Researcher: The target is an archaeal HicA family toxin from a type II toxin-antitoxin system: MMKLPVISGKEMAKFLAGLGFMQIGQRGSHVIFLKEIAGRRCKPVVPLHSELAPGTLLSIIKQAGMTRKEFMELYYKR

The starting binder is a nanobody: ELQLVESGGGLVQAGGSLTVSCAASGFTFSSVVMGWSRQAPGKERELVAYISKGGSTYYEDTVKGRFTISRDNAKNTLYLQMNSLKPEDTAMYYCARLSSGPDWKTYWGQGTQVTVSG

Backbone model:
Amino acid sequence: MMKLPVISGKEMAKFLAGLGFMQIGQRGSHVIFLKEIAGRRCKPVVPLHSELAPGTLLSIIKQAGMTRKEFMELYYKR
Amino acid sequence: ELQLVESGGGLVQAGGSLTVSCAASGFTFSSVVMGWSRQAPGKERELVAYISKGGSTYYEDTVKGRFTISRDNAKNTLYLQMNSLKPEDTAMYYCARLSSGPDWKTYWGQGTQVTVSG
């Protein structure tokens, strides 16, 4: 059974950028991204922590318009 | 080296119009998404508009219908035409080169001040 990776906020930011998300702002240590997907605006907010808690990572994945399964497939098939 | 230089800011009365410009250099202007953000005193920077390399535009809801973003790829210049200005539009306006590659960070200019008096 594949588990969510233990990754930093910066690693997650790089991952999202690779999917076409663009940084549109930053609030303290939180970076705000944007991508339009199927006419919807997805705005994930990524804390630049050295390690993202699993619940935080799942929240970012959902904000980015992905399921957990979709994220896992993209992340591990690099 | 990458440079973004904004100009055209100033004082304008509510209901008035103003256009701000951004001269870009140090990259292939026509190949990137460009945008405008603003930051009012005591507030966080917020995206105002962006324009894709193909000319598609995006606007935040608070400026939609009043602001028009455009680009002139021959002059490496980005524009923001602002109409029906309100005091709440008062902010420092920043030109932005948006990035989605391995360097995910957006690059900002120094800003140009727009002040709307009511």

How does it sit on the target?

Modeller: All structures and binding effects here are computed, with nothing measured experimentally. Numbering runs sequentially along each chain, without an antibody scheme.

In the binder's CDR3, W104 lies against target A13, K14, Q23, V31, F33 and L48, while T106 hydrogen-bonds to target Q23. Binder V33, Y50 and L98 gather around target M22, on a strand, and Y58 in CDR2 rests on target L34 and R41. From the framework, L47 covers target I24, and E44, E60 and D61 form salt bridges with target R27, K43 and R41, respectively. This design is our first template, meaning the best so far, against which each candidate is compared.

Researcher: Would ordering S99D+W104S give me a better binder than I have now?

Modeller: No, a far worse one is predicted. In the template, binder S99 only grazes target F21, M22 and Q23, whereas W104 spans a largely hydrophobic patch between helix and strands. The candidate cannot be placed reliably. Losing the large aromatic ring is a plausible cause, but the new charge at 99 may contribute too.

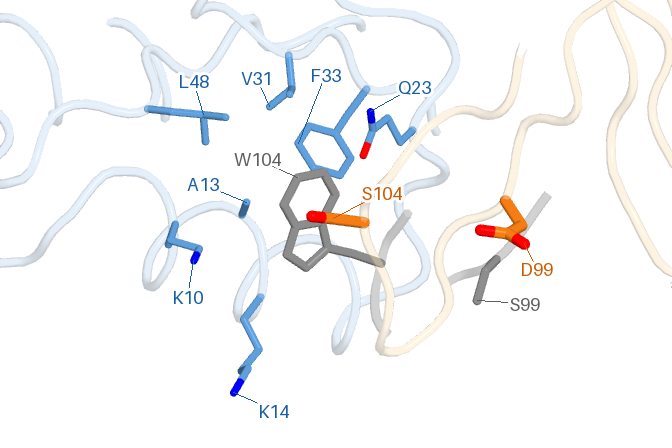
S99D+W104S is shown with old side chains in gray, new ones in orange, and target residues including K14, Q23, V31 and F33 in blue. Each close-up shows one of several predicted models, with close polar atoms joined by dashes; some don't hold up in repeat predictions, and the text doesn't count them.

Researcher: Does L98M undermine what the template already does well?

Modeller: No, it builds on it, with better predicted binding. This CDR3 position rests against target M22 both before and after. Methionine is unbranched and more flexible than leucine, so it may fit that surface more closely while staying hydrophobic. L98M joins the template.

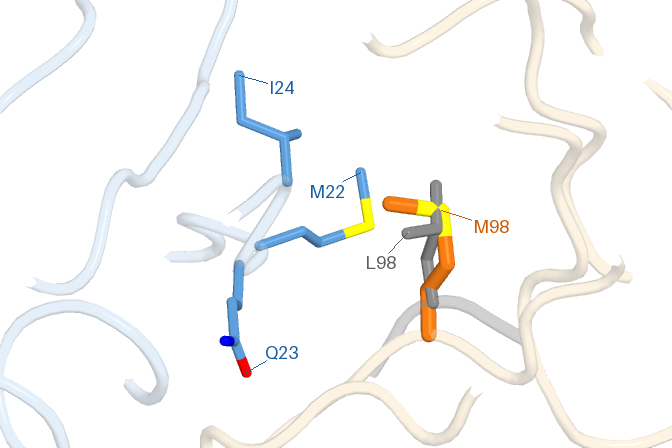
Binder L98M is shown beside target M22, Q23 and I24.

Researcher: Does M98Q give the target a stronger partner than the template?

Modeller: No, a much weaker one is expected. Where binder M98 lies on target M22, the glutamine candidate has no dependable pose. The two side chains are similar in length, which suggests that a polar amide is poorly suited to this hydrophobic contact. M98 stays.

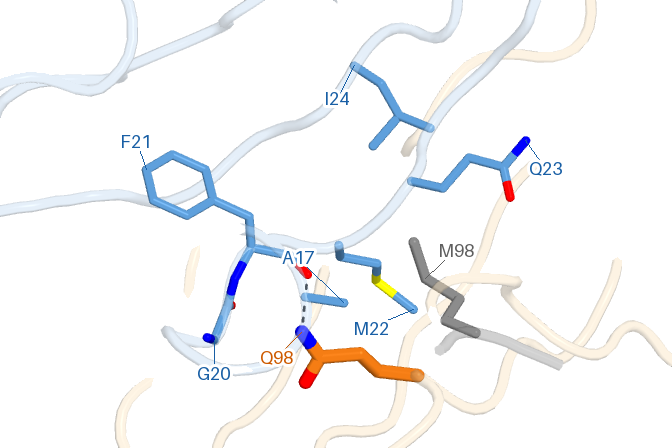
Binder M98Q appears with target residues including F21, M22, Q23 and I24.

Researcher: What's the verdict on G101S?

Modeller: Neutral, with predicted binding essentially unchanged. Glycine and serine at this CDR3 position both just brush A17 and G18 on the target's helix. A small side chain at the rim probably has little to gain or disturb, and the template keeps G101.

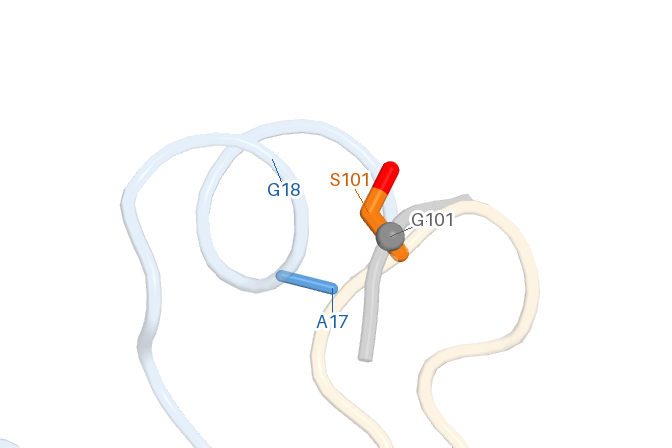
Binder G101S is drawn with target A17 and G18.

Researcher: Suppose Y59N is introduced into the binder. What happens to its binding?

Modeller: Little change is predicted. Y59 in CDR2 hydrogen-bonds through its backbone to target R41, while asparagine has no consistent target contact. That suggests neither the ring nor that bond contributes much. The mutation is not carried forward.

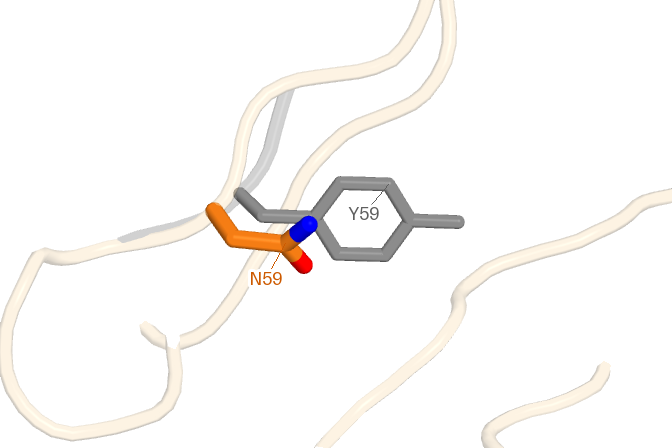
Binder Y59N is shown with no target residue near enough to draw.

Researcher: Would ordering K105I get me a better binder?

Modeller: No, a worse one, by prediction. Lysine and isoleucine at this CDR3 position both make only glancing contact with target Q23, so the contacts don't explain the drop. A branched hydrophobic residue may suit the loop less well than a long polar one. The template is unchanged.

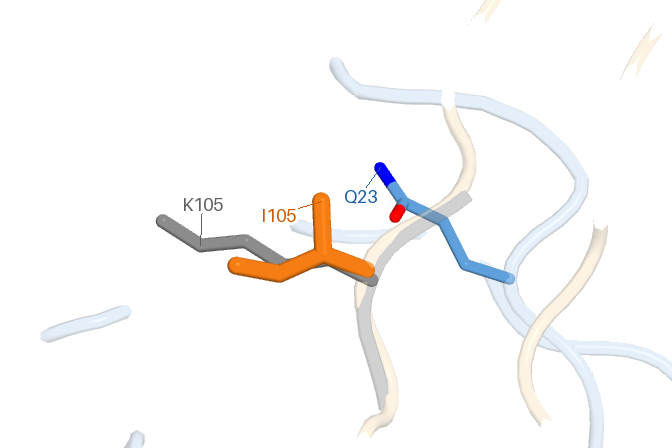
Binder K105I appears beside target Q23.

Researcher: Does K105R undermine the template's hold on the target?

Modeller: No, it is predicted to strengthen it. Binder K105 only skims target Q23, while arginine comes close to K10 on the target's helix. Two positive charges would normally repel, so this contact offers no explanation for the gain. K105R is carried forward alongside L98M.

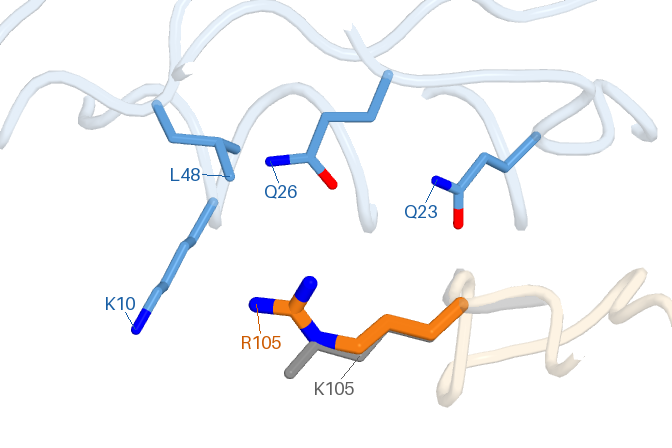
Binder K105R is shown with target K10, Q23, Q26 and L48.

Researcher: Does G101E make a stronger partner for the target?

Modeller: No, an equivalent one in the predictions. Binder G101 grazes target A17, and glutamate extends that light contact to K14 and G18 without forming a salt bridge. Elsewhere, binder W108 settles against target Q23, with no evident net benefit. The template stays as it is.

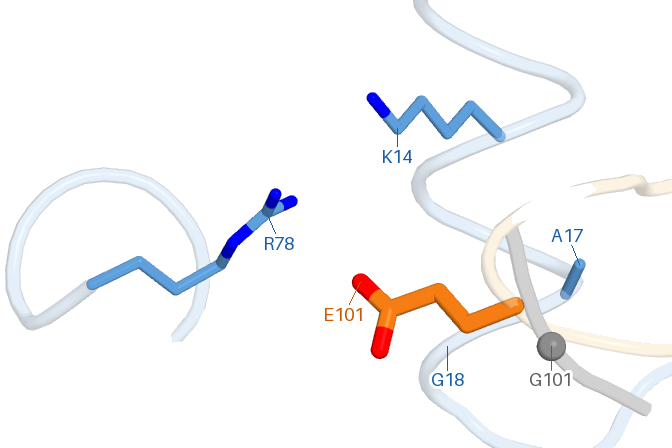
Binder G101E is drawn with target K14, A17, G18 and R78.

Researcher: What's the verdict on R105L?

Modeller: Unfavourable, with far weaker predicted binding. Binder R105 sits near target K10, whereas leucine just brushes target Q23. Binder K64 also ceases to sit near target R41. Removing two like-charge pairings might be expected to help, so the contacts don't account for this result, though it echoes isoleucine at the same position. R105 stays.

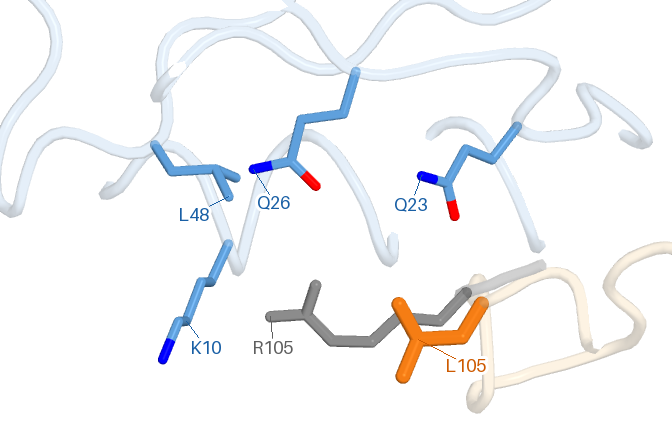
Binder R105L appears with target K10, Q23, Q26 and L48.

Researcher: Suppose Y58K+T106L goes into the binder. What happens to binding?

Modeller: It is expected to weaken. Binder Y58 lies on target L34 and R41 and hydrogen-bonds to R41; lysine trades this for packing and a salt bridge with target E36. At binder 106, leucine keeps the packing and its own backbone's bond to target Q23 and reaches I24, but loses threonine's side-chain bond to the Q23 backbone.

Elsewhere, binder Y50 leaves target M22 for L34 and a hydrogen bond to E36, binder G101 gains a backbone bond with target A17, and binder D61 loses its salt bridge to target R41. The new contacts apparently fail to repay the losses, but neither mutation can be blamed alone. Neither is kept.

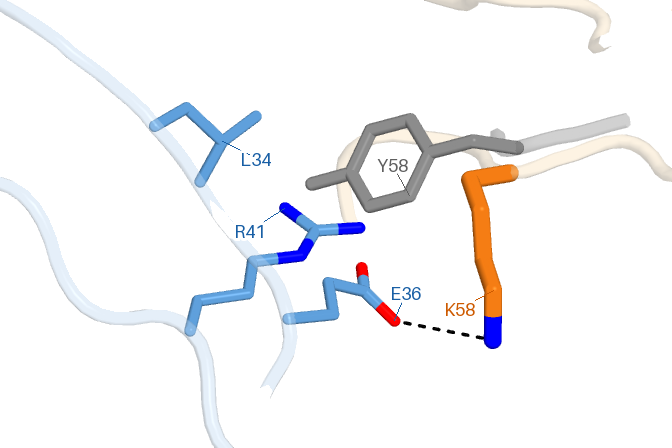
Binder Y58K is shown with target L34, E36 and R41.

Researcher: Would ordering R105V give me a better binder than the template?

Modeller: No, the prediction is a far worse one. Binder R105 lies near target K10, but with valine no trustworthy pose emerges. Isoleucine, leucine and valine all fare poorly here, suggesting a preference for a long, positively charged side chain, perhaps through its effect on the loop. The template keeps arginine.

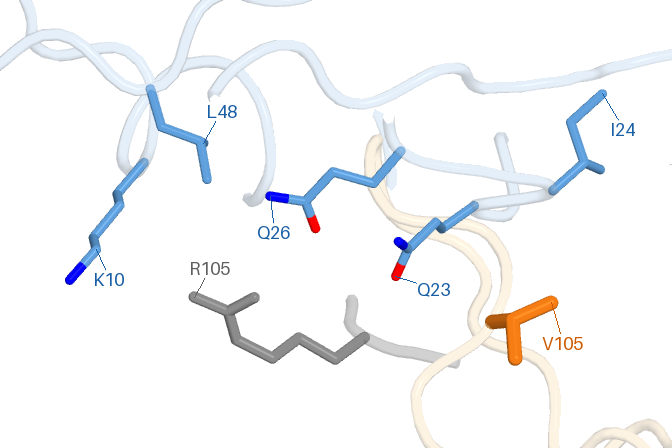
Binder R105V is laid onto the template's pose, with target K10, Q23, I24, Q26 and L48.

Researcher: Does M98L undermine what the template does well?

Modeller: Yes, predicted binding weakens. Both binder residues lie against target M22, so the difference may be one of fine fit. This reversal agrees with the earlier preference for methionine, now with R105 present, and M98 is retained.

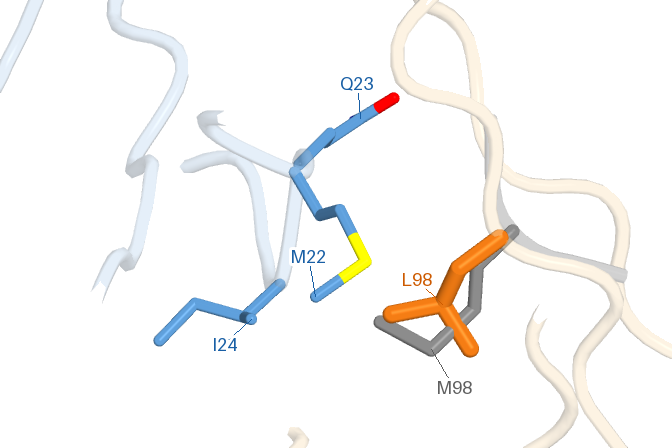
Binder M98L is drawn beside target M22, Q23 and I24.

Researcher: Does T106V offer the target a stronger partner?

Modeller: No, a far weaker one as modelled. Valine preserves the packing on target Q23 and the hydrogen bond from the binder's backbone, but lacks the hydroxyl that bonds to the Q23 backbone. Because threonine and valine are nearly the same shape, that bond is the likely difference. The candidate containing T106L lacks it too. T106 stays.

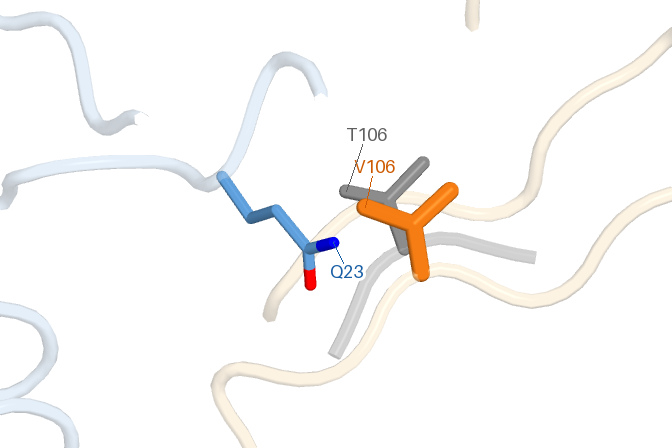
Binder T106V appears beside target Q23.

Researcher: What's the verdict on G101E+P102Y?

Modeller: Favourable: predicted binding improves greatly. Binder 101 goes from grazing target A17 to grazing A17 and G18. Binder P102 brushes target K14, while tyrosine has no persistent target contact. Other binder residues shift: S99 gains a hydrogen bond to the backbone of target Q23, and W108 comes to rest on Q23 as W104 leaves it.

G101E alone is neutral on this same template, which points to P102Y, by itself or in concert with E101. Replacing a rigid proline may let CDR3 settle better along the target strand. Both mutations enter the template.

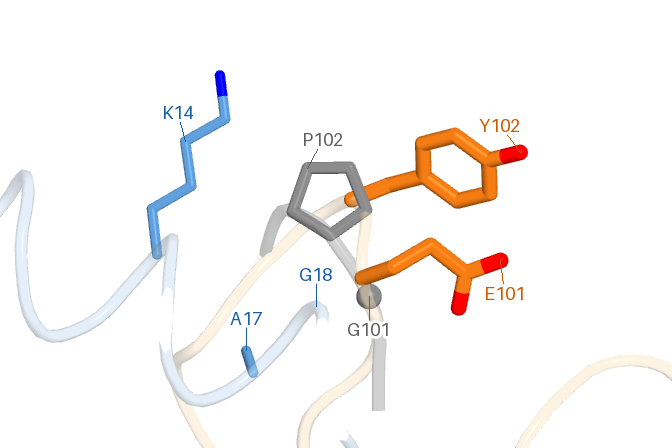
Binder G101E+P102Y is shown with target K14, A17 and G18.

Researcher: Suppose M98W is introduced. How does binding respond?

Modeller: It is predicted to weaken sharply. Binder M98 fits against target M22, but the tryptophan candidate finds no convincing placement. The rigid ring is probably too bulky. Together with leucine and glutamine, this suggests the position needs a side chain that is both slender and hydrophobic. M98 remains.

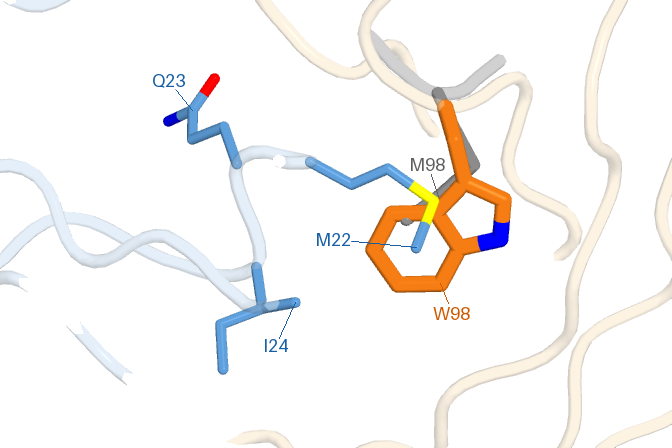
Binder M98W is drawn with target M22, Q23 and I24.

Researcher: Would ordering Y58M give me a better binder?

Modeller: No, an equivalent one is predicted. Binder Y58 now rests on target L34, E36 and R41 and hydrogen-bonds to R41, whereas methionine only skims all three. The tyrosine's contacts therefore seem less important than they look, though the template keeps it.

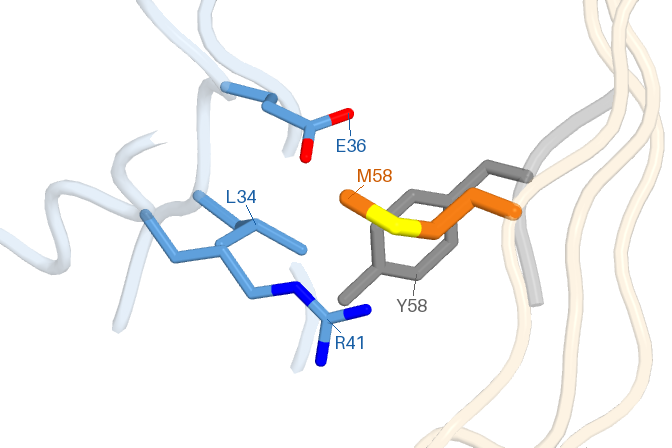
Binder Y58M appears with target L34, E36 and R41.

Researcher: Does V33D+E101F undermine the template's strengths?

Modeller: Yes, severely, according to the prediction. In the template, V33 in CDR1 lies against target M22, and binder E101 grazes target A17 and G18. The candidate has no reliable pose. A charge beside hydrophobic M22 is a plausible cause, especially as 101 tolerates serine and glutamate, but the phenylalanine's effect cannot be separated out. Neither mutation is kept.

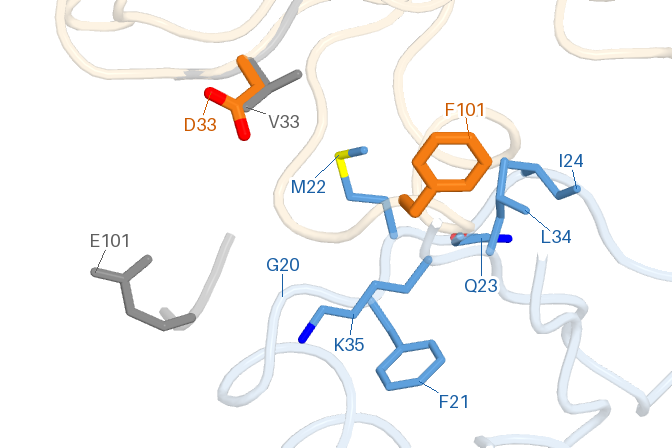
Binder V33D+E101F is laid onto the template's pose, with target residues including G20, F21, M22 and L34.

Researcher: Which design is best overall?

Modeller: The one carrying L98M+G101E+P102Y+K105R, all in CDR3. It is predicted to bind far better than the start, with a confidently modelled interface. Its sequence is: ELQLVESGGGLVQAGGSLTVSCAASGFTFSSVVMGWSRQAPGKERELVAYISKGGSTYYEDTVKGRFTISRDNAKNTLYLQMNSLKPEDTAMYYCARMSSEYDWRTYWGQGTQVTVSG

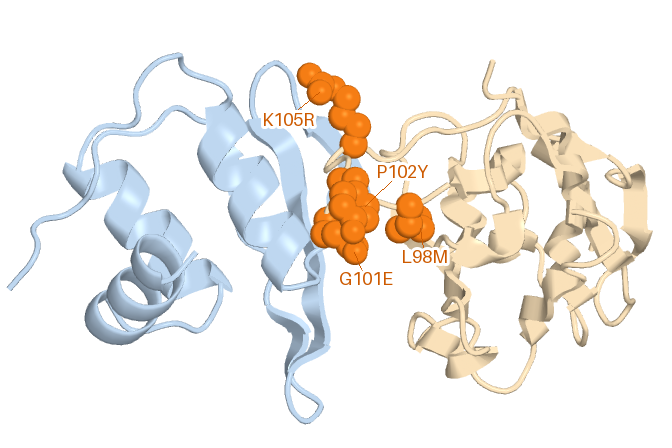
The whole final complex is shown with the target pale blue, the binder pale orange, and side chains that differ from the start as orange spheres.

Researcher: What does this target want from a binder?

Modeller: The predictions favour a close fit along the target strand from M22 to I24. Target M22 is best met by hydrophobic partners: binder V33, Y50 and a flexible methionine at 98. The backbone of target Q23 takes hydrogen bonds from the hydroxyls of binder S99 and T106, with the clearest evidence for T106. Binder W104 covers the neighbouring hydrophobic patch and looks worth keeping, although it, S99 and V33 are changed only in pairs.

The predictions also favour arginine at binder 105 and tyrosine at 102 alongside E101, for reasons their direct contacts don't reveal. Binder 58, 59 and 101 tolerate some substitution. The acidic framework residues E44, E60 and D61 pair with target R27 or R41 in the final model, but no candidate tests them.

The predicted liabilities are a polar or bulky residue at binder 98, branched hydrophobic residues at 105, and loss of the hydroxyl at 106. More tentatively, avoid placing acidic residues beside target M22 or shrinking binder W104.